# Fitting a nanobody to Psb28

How can one binder satisfy backbone hydrogen-bonding groups, charged arginines and oily side chains at once? That is the problem posed by this site on the photosystem II reaction center Psb28 protein of Gloeothece citriformis. None of these binders was made or tested; their structures and binding effects are predictions.

Target sequence: MAQIQFARGLVEDAIPTIRLTRSRTGDSGTATFYFESPNIFADEQTQEVTGMYLIDSEGEIVSREVKGKFINGKPHAIEAILIMNSPDEWERFMRFMERYAQEHGLEFTKA

Starting nanobody: QVQLQESGGGLVQAGGSLRLSCAASGRISSILLMGWYRQAPGKEREFVATINILGSTDYADSVKGRFTISRDNAKNTVYLQMNSLKPEDTAVYYCAADTHVDFGRPQRRPEDYDYWGQGTQVTVSS

Modelled complex:
Amino acid sequence: MAQIQFARGLVEDAIPTIRLTRSRTGDSGTATFYFESPNIFADEQTQEVTGMYLIDSEGEIVSREVKGKFINGKPHAIEAILIMNSPDEWERFMRFMERYAQEHGLEFTKA
Amino acid sequence: QVQLQESGGGLVQAGGSLRLSCAASGRISSILLMGWYRQAPGKEREFVATINILGSTDYADSVKGRFTISRDNAKNTVYLQMNSLKPEDTAVYYCAADTHVDFGRPQRRPEDYDYWGQGTQVTVSS
């Protein structure tokens, strides 16, 4: 089981685009997530974004680098950045990615 | 940096098979995406196939079902198995690699790749 939340307890159903970048040394990496029309914005009475929580059977990975994107004063997207500063963090994230992709049918190579 | 070296090209009759190899060296732990492109004389470089760090593959329609891309992580090598070859498959085949990968979008453009090999000639005779 793998899921993403922007407020604790509220599962995000929007499937992000994710750009991975790895340093030239391979010691670090960055994952940039873009969620268009995420369901945390579907109810103005819901909890506010407190972070990005990547949750699976091993626990959670947290990013506080989360920005709302607005059109005409209304939020329409979330951009979140996860920075991984060690091979261990990278490998932990890659295990989450594999689980999430399998469960949500994320196609990495199809148009 | 990253260096890519193709091998396995040659002359083959139509209907035959070839297996191309692309060996990566240098800072290979940074590579998240690898692929194959080809260029026939007088034509633009054309997407053939890609494989990413998670093993997901993508193929051009013209080769789907005939070509298979695969990766051997122990050898840091990517392969292109080419079956049922046709004269129109004649081209120089280039290996490409990149330190970025986008999930949820295809990466089929040559400009999506920072590293390129020197190419290997594949000639398919009728």
């Amino acid at each position: 089981m793998a899921q993403i939340q922007f407020a604790r307890g509220l599962v995000e159903d929007a499937i992000p685009t994710i750009r991975l970048t790895r340093s030239r040394t391979g010691d670090s990496g960055t994952a940039t997530f873009y969620f268009e029309s995420p369901n945390i914005f579907a109810d103005e009475q819901t909890q506010e974004v407190t972070g990005m929580y990547l949750i699976d059977s091993e626990g959670e990975i947290v990013s506080r680098e989360v920005k709302g994107k607005f059109i005409n004063g209304k939020p329409h997207a979330i951009e979140a950045i996860l920075i991984m500063n060690s091979p261990d963090e990278w490998e932990r994230f890659m295990r989450f990615m594999e689980r999430y992709a399998q469960e949500h049918g994320l196609e990495f190579t199809k148009a | 940096q990253v260096q890519l070296q193709e091998s396995g090209g040659g002359l083959v009759q139509a209907g035959g098979s070839l297996r191309l190899s692309c060996a990566a060296s240098g800072r290979i732990s940074s590579i998240l995406l690898m692929g194959w492109y080809r260029q026939a004389p007088g034509k633009e470089r054309e997407f053939v196939a890609t494989i990413n760090i998670l093993g997901s593959t993508d193929y051009a329609d013209s080769v789907k079902g005939r070509f298979t891309i695969s990766r051997d992580n122990a050898k840091n090598t990517v392969y292109l198995q080419m079956n049922s070859l046709k004269p129109e498959d004649t081209a120089v085949y280039y290996c490409a690699a990149d330190t970025h990968v986008d999930f949820g979008r295809p990466q089929r453009r040559p400009e999506d790749y920072d590293y390129w090999g020197q190419g290997t000639q594949v000639t398919v005779s009728s």

Numbering is sequential along each chain, with no antibody scheme. At the start, the binder's CDR3 loop pairs with the backbone of target strand residues I18, L20 and R22. CDR1 lies against target R22, R24 and W90, and CDR2 against M94 and F108. Each candidate is built from, and compared with, the best design so far, called the incumbent.

## S to A at position 56, V to A at 101, F to L at 103

Is this variant a weaker or stronger partner for the target? Stronger, the prediction says, and it becomes the incumbent.

In CDR3, A101 gives up side-chain contact with target L20, while L103 still rests on I18 and L20 but trades M97 and F108 for L106. Both keep their backbone hydrogen bonds. In CDR2, A56 stays against target F108, and L54 gains M97. Smaller side chains may let the loops settle better, though no single mutation can take the credit.

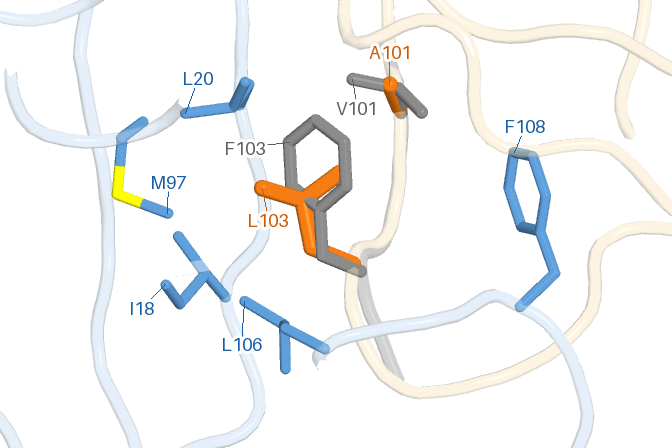
Binder F to L at 103 and V to A at 101 (old gray, new orange), with target I18, L20 and M97 (blue). Only one of the repeated predictions is pictured each time, with dashes for its possible hydrogen bonds; a bond that most other predictions lack is treated as absent in the text.

## N to W at position 52, L to V at 103, R to L at 105

Weaker or stronger: the binder with these mutations? Far weaker, as computed.

No reliable complex emerges. In the incumbent, N52 touches target F108, L103 meets I18, L20 and L106, and R105 sits near the like-charged R19. Tryptophan may crowd CDR2, or valine may fall short of leucine's partners.

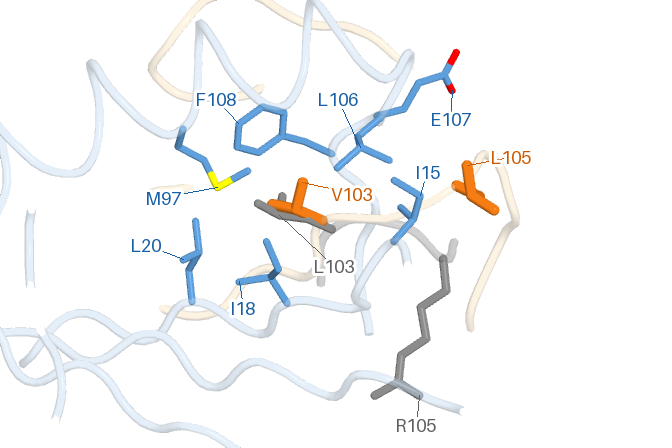
Binder L to V at 103 and R to L at 105, with target I18, L20 and L106.

## T to E at position 57, D to L at 102, R to N at 108

What do these mutations do to predicted affinity? They lower it sharply.

The binder cannot be placed with confidence. Its T57 and R108 only graze the target in the incumbent, whereas D102 forms a salt bridge with target R19, making that lost charge the likeliest cause.

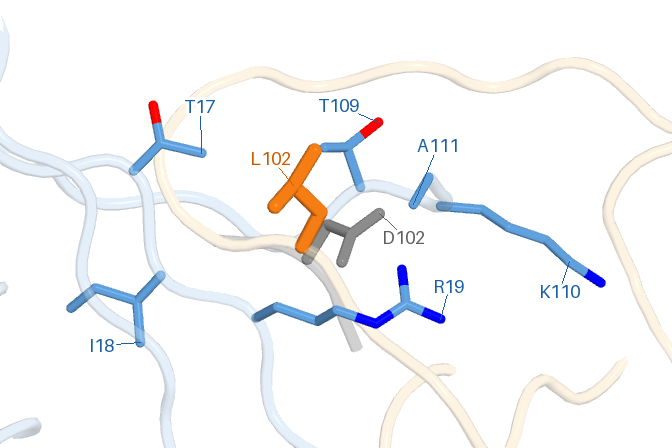
Binder D to L at 102, with target T17, I18 and R19.

## T to S at position 99, A to V at 101, L to F at 103

Is this CDR3 variant a weaker or stronger partner? Apparently neither, as modelled, so the incumbent stays.

S99 keeps the backbone bond to target R22, and V101 and F103 recover packing against L20 and M97, respectively. However, binder L54 loses target M94 and M97. These and other shifts seem to cancel.

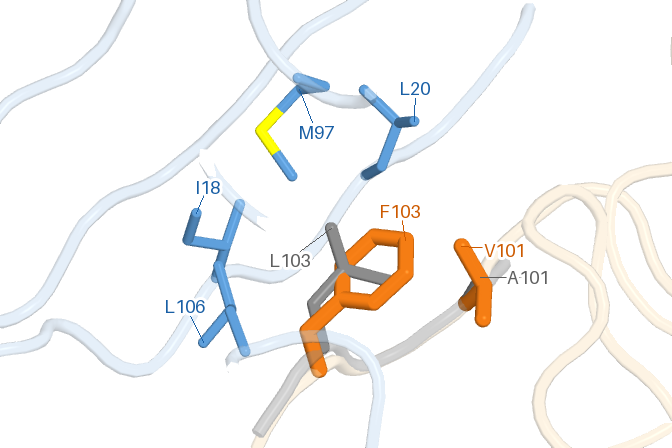
Binder L to F at 103 and A to V at 101, with target I18, L20 and M97.

## D to L at position 102

Weaker or stronger: the binder with this mutation alone? Much weaker, by prediction.

Leucine resembles aspartate in shape but cannot form the salt bridge to target R19, and no dependable binding mode remains. This loss could by itself explain the earlier candidate carrying L102.

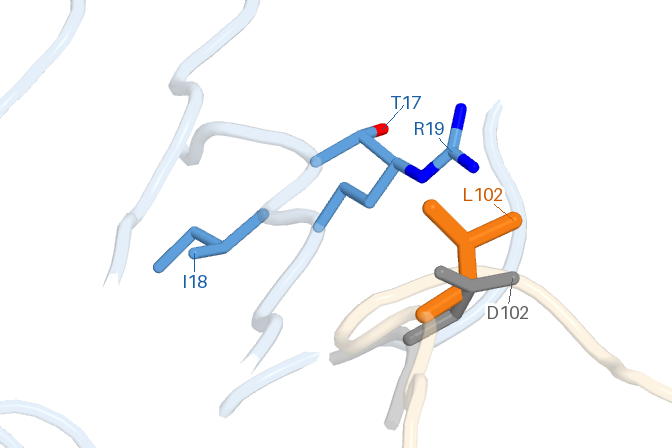
Binder D to L at 102, beside target T17, I18 and R19.

## I to E at position 53

What does this mutation do to computed affinity? Nothing meaningful, and I53 is retained.

In CDR2, E53 still lies against target M94, presumably through its methylene groups, while contacts elsewhere come and go. Tolerance of a charge suggests a partly exposed position.

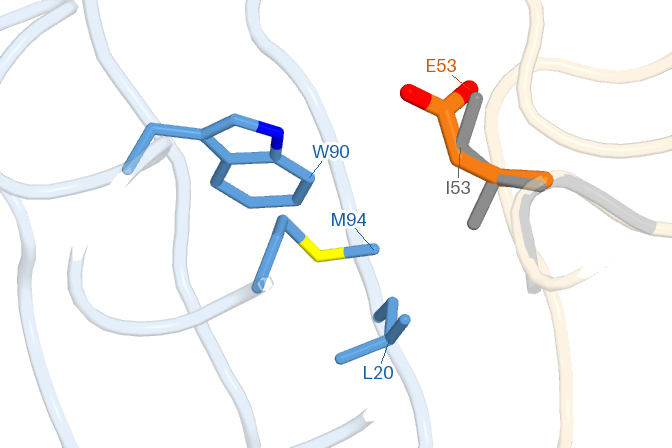
Binder I to E at 53, with target L20, W90 and M94.

## H to S at position 100, A to V at 101, L to Y at 103

Is this variant a weaker or stronger partner? Weaker, it appears from the prediction.

Binder H100 rests on target R19 and T21, which the small serine hardly reaches. V101 and Y103 add contacts with target F108 and M97, but CDR1 loses contacts with R22 and R24. Since V101 has already appeared in a neutral candidate, suspicion falls on serine's short reach or tyrosine's hydroxyl in oily surroundings.

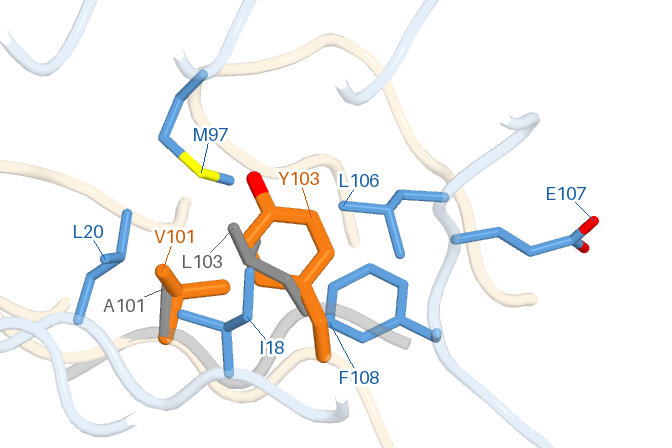
Binder L to Y at 103 and A to V at 101, with target L20, M97 and F108.

## S to W at position 30, I to Y at 53, H to I at 100

Weaker or stronger: the binder with these three changes? Far weaker is the expectation.

The incumbent's S30 touches target R24, I53 touches M94, and H100 covers R19 and T21. Two new aromatic side chains may be too bulky, but the complex is too uncertain to identify a cause.

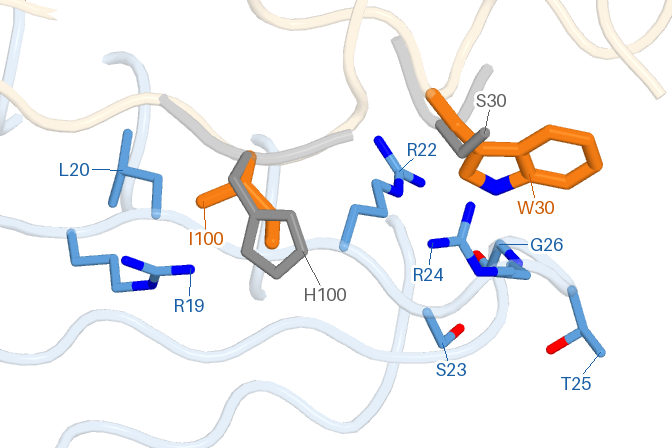
Binder S to W at 30 and H to I at 100, with target R19, R22 and R24.

## T to S at position 99, H to T at 100, D to L at 102

What do these CDR3 mutations do to modelled affinity? They lower it greatly.

No trustworthy arrangement is found. Losing the salt bridge from binder D102 to target R19 is probably explanation enough, so this candidate says little about S99 or T100.

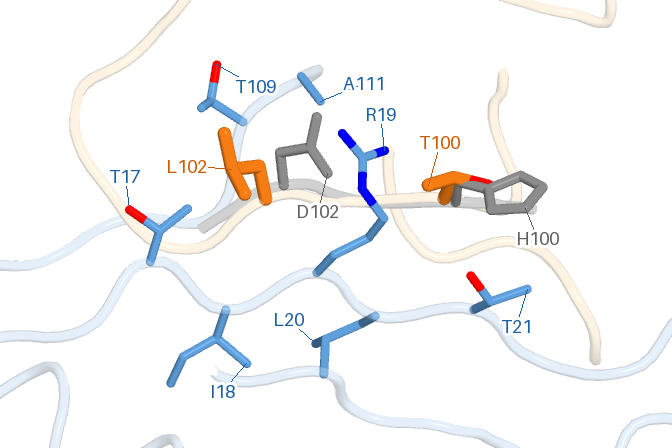
Binder D to L at 102 and H to T at 100, with target R19 and T21.

## L to A at position 33, N to K at 52, T to L at 99

Is this variant a weaker or stronger partner? Far stronger, as predicted, and all three mutations carry forward.

L99 keeps the backbone bond to target R22 and adds packing against R24, whose long side chain offers a nonpolar surface. Binder positions 33 and 52 both let go of target F108. Elsewhere, binder S30 gains hydrogen bonds to the backbone of target S23 and G26, and binder R105 no longer sits near target R19. The loops may be reseating with less repulsion, but the mutations' contributions cannot be separated.

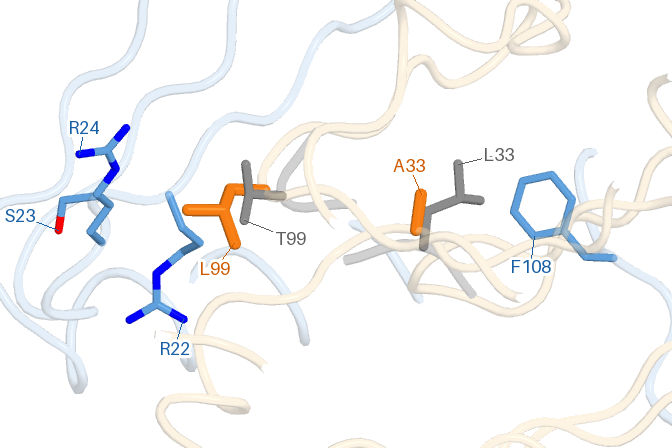
Binder T to L at 99 and L to A at 33, with target R22, R24 and F108.

## L to W at position 54

Weaker or stronger: the binder with tryptophan here? Much weaker, as computed.

The incumbent's L54 nestles against target helix residues M94, M97 and E98. With W54, no convincing complex forms, suggesting that the rigid indole is too large for this spot.

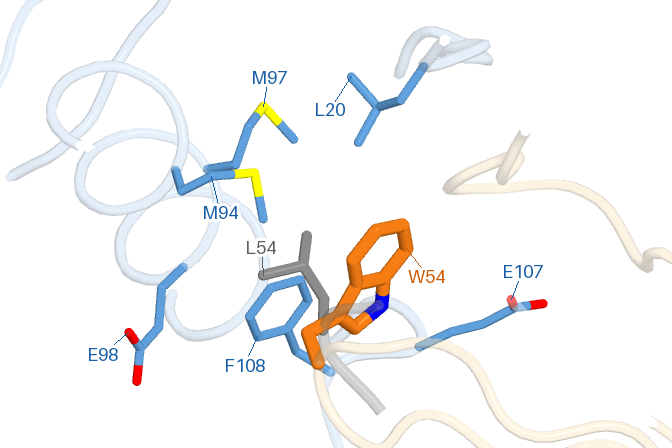
Binder L to W at 54, with target M94, M97 and E98.

## L to Y at position 32, A to T at 56, H to Q at 100

What do these mutations do to expected affinity? They lower it steeply.

The binder's placement becomes uncertain. In the incumbent, L32 fits among target L20, T21, R22 and W90, where tyrosine may lack room. Disturbing A56 against target F108, or H100's hydrogen bond to target R19, could also contribute.

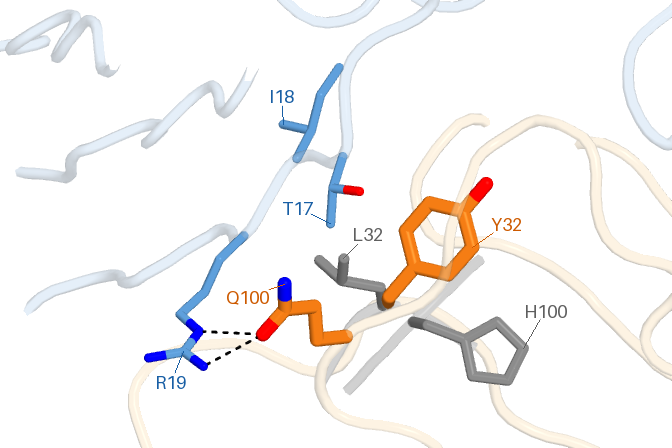
Binder H to Q at 100 and L to Y at 32, with the old binder overlaid on the new pose and target T17, I18 and R19 drawn.

## H to T at position 100, R to L at 105

Is this variant a weaker or stronger partner? Slightly stronger, by prediction, making it the incumbent.

T100 still leans on target R19 but hydrogen-bonds to T21 instead. L105 meets target T17, where arginine had no steady partner, and binder A56 gains target T109. Either mutation may help. Both appear earlier in poorly faring candidates, a reminder that companions can mask a mutation's effect.

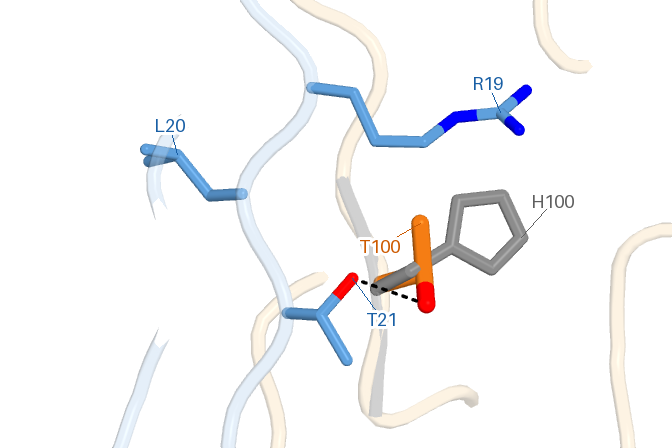
Binder H to T at 100, with target R19, L20 and T21.

## L to N at position 99

Weaker or stronger: the binder with asparagine here? A little stronger, as modelled, and N99 is kept.

The backbone bond to target R22 persists. Target R24 loses the leucine but gains a salt bridge with binder D114 and contact with binder S30, which gives up its two hydrogen bonds. Removing leucine may free the arginine to find a charged partner.

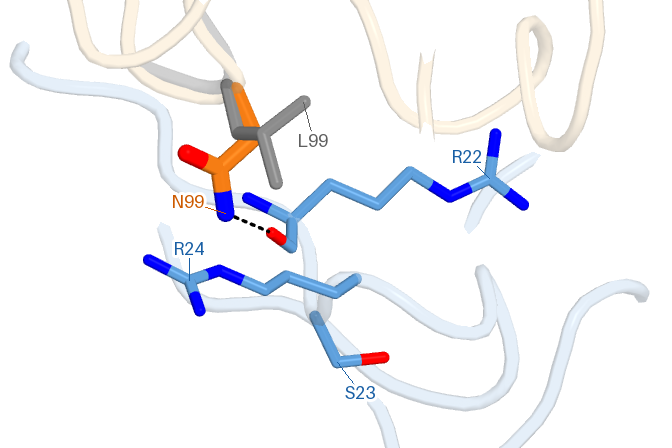
Binder L to N at 99, with target R22, S23 and R24.

## S to F at position 29, A to F at 101, Y to E at 115

What do these mutations do to predicted affinity? They lower it severely, so the incumbent stands.

Its S29 and A101 hydrogen-bond to target R22 and L20, while Y115 only brushes R24. The phenylalanines may obstruct that close approach, though no reliable structure is available to confirm it.

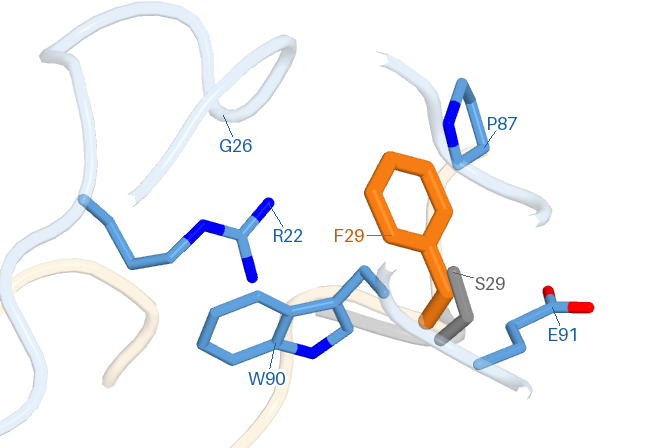
Binder S to F at 29, with the old binder overlaid on the new pose and target R22, G26 and W90 drawn.

## What does this target want?

The best design is the candidate that introduces N99, predicted to bind far more strongly than the start. It also carries A33, K52, A56, T100, A101, L103 and L105.

Final sequence: QVQLQESGGGLVQAGGSLRLSCAASGRISSILAMGWYRQAPGKEREFVATIKILGATDYADSVKGRFTISRDNAKNTVYLQMNSLKPEDTAVYYCAADNTADLGLPQRRPEDYDYWGQGTQVTVSS

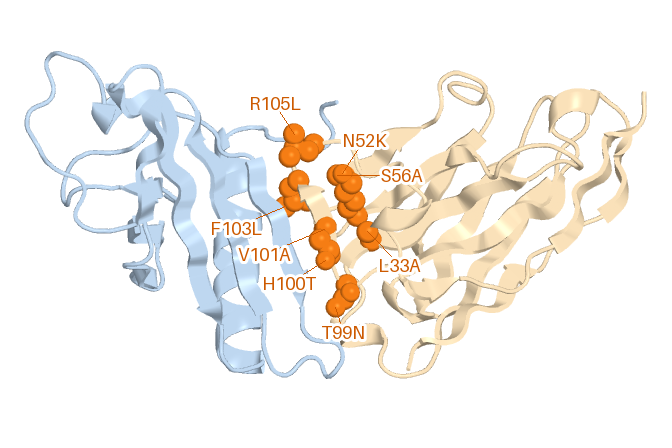
The final complex, with the target pale blue, the binder pale orange and side chains changed from the start as orange spheres.

The predictions favor a CDR3 whose backbone at 99, 101 and 103 pairs with the target strand, with aspartate at 102 facing target R19. Around that core, they favor a small side chain at 101, leucine at 103 against target I18 and L20, and leucines at 32 and 54 against the helix. Smaller gains accompany T100 with L105, and N99 with a salt bridge from binder D114 to target R24.

They argue most clearly against replacing the binder's charge at 102 with leucine or placing tryptophan at 54. New aromatics at binder positions 29, 30, 32, 52, 53 and 101 also warrant caution, though each appears only alongside other mutations.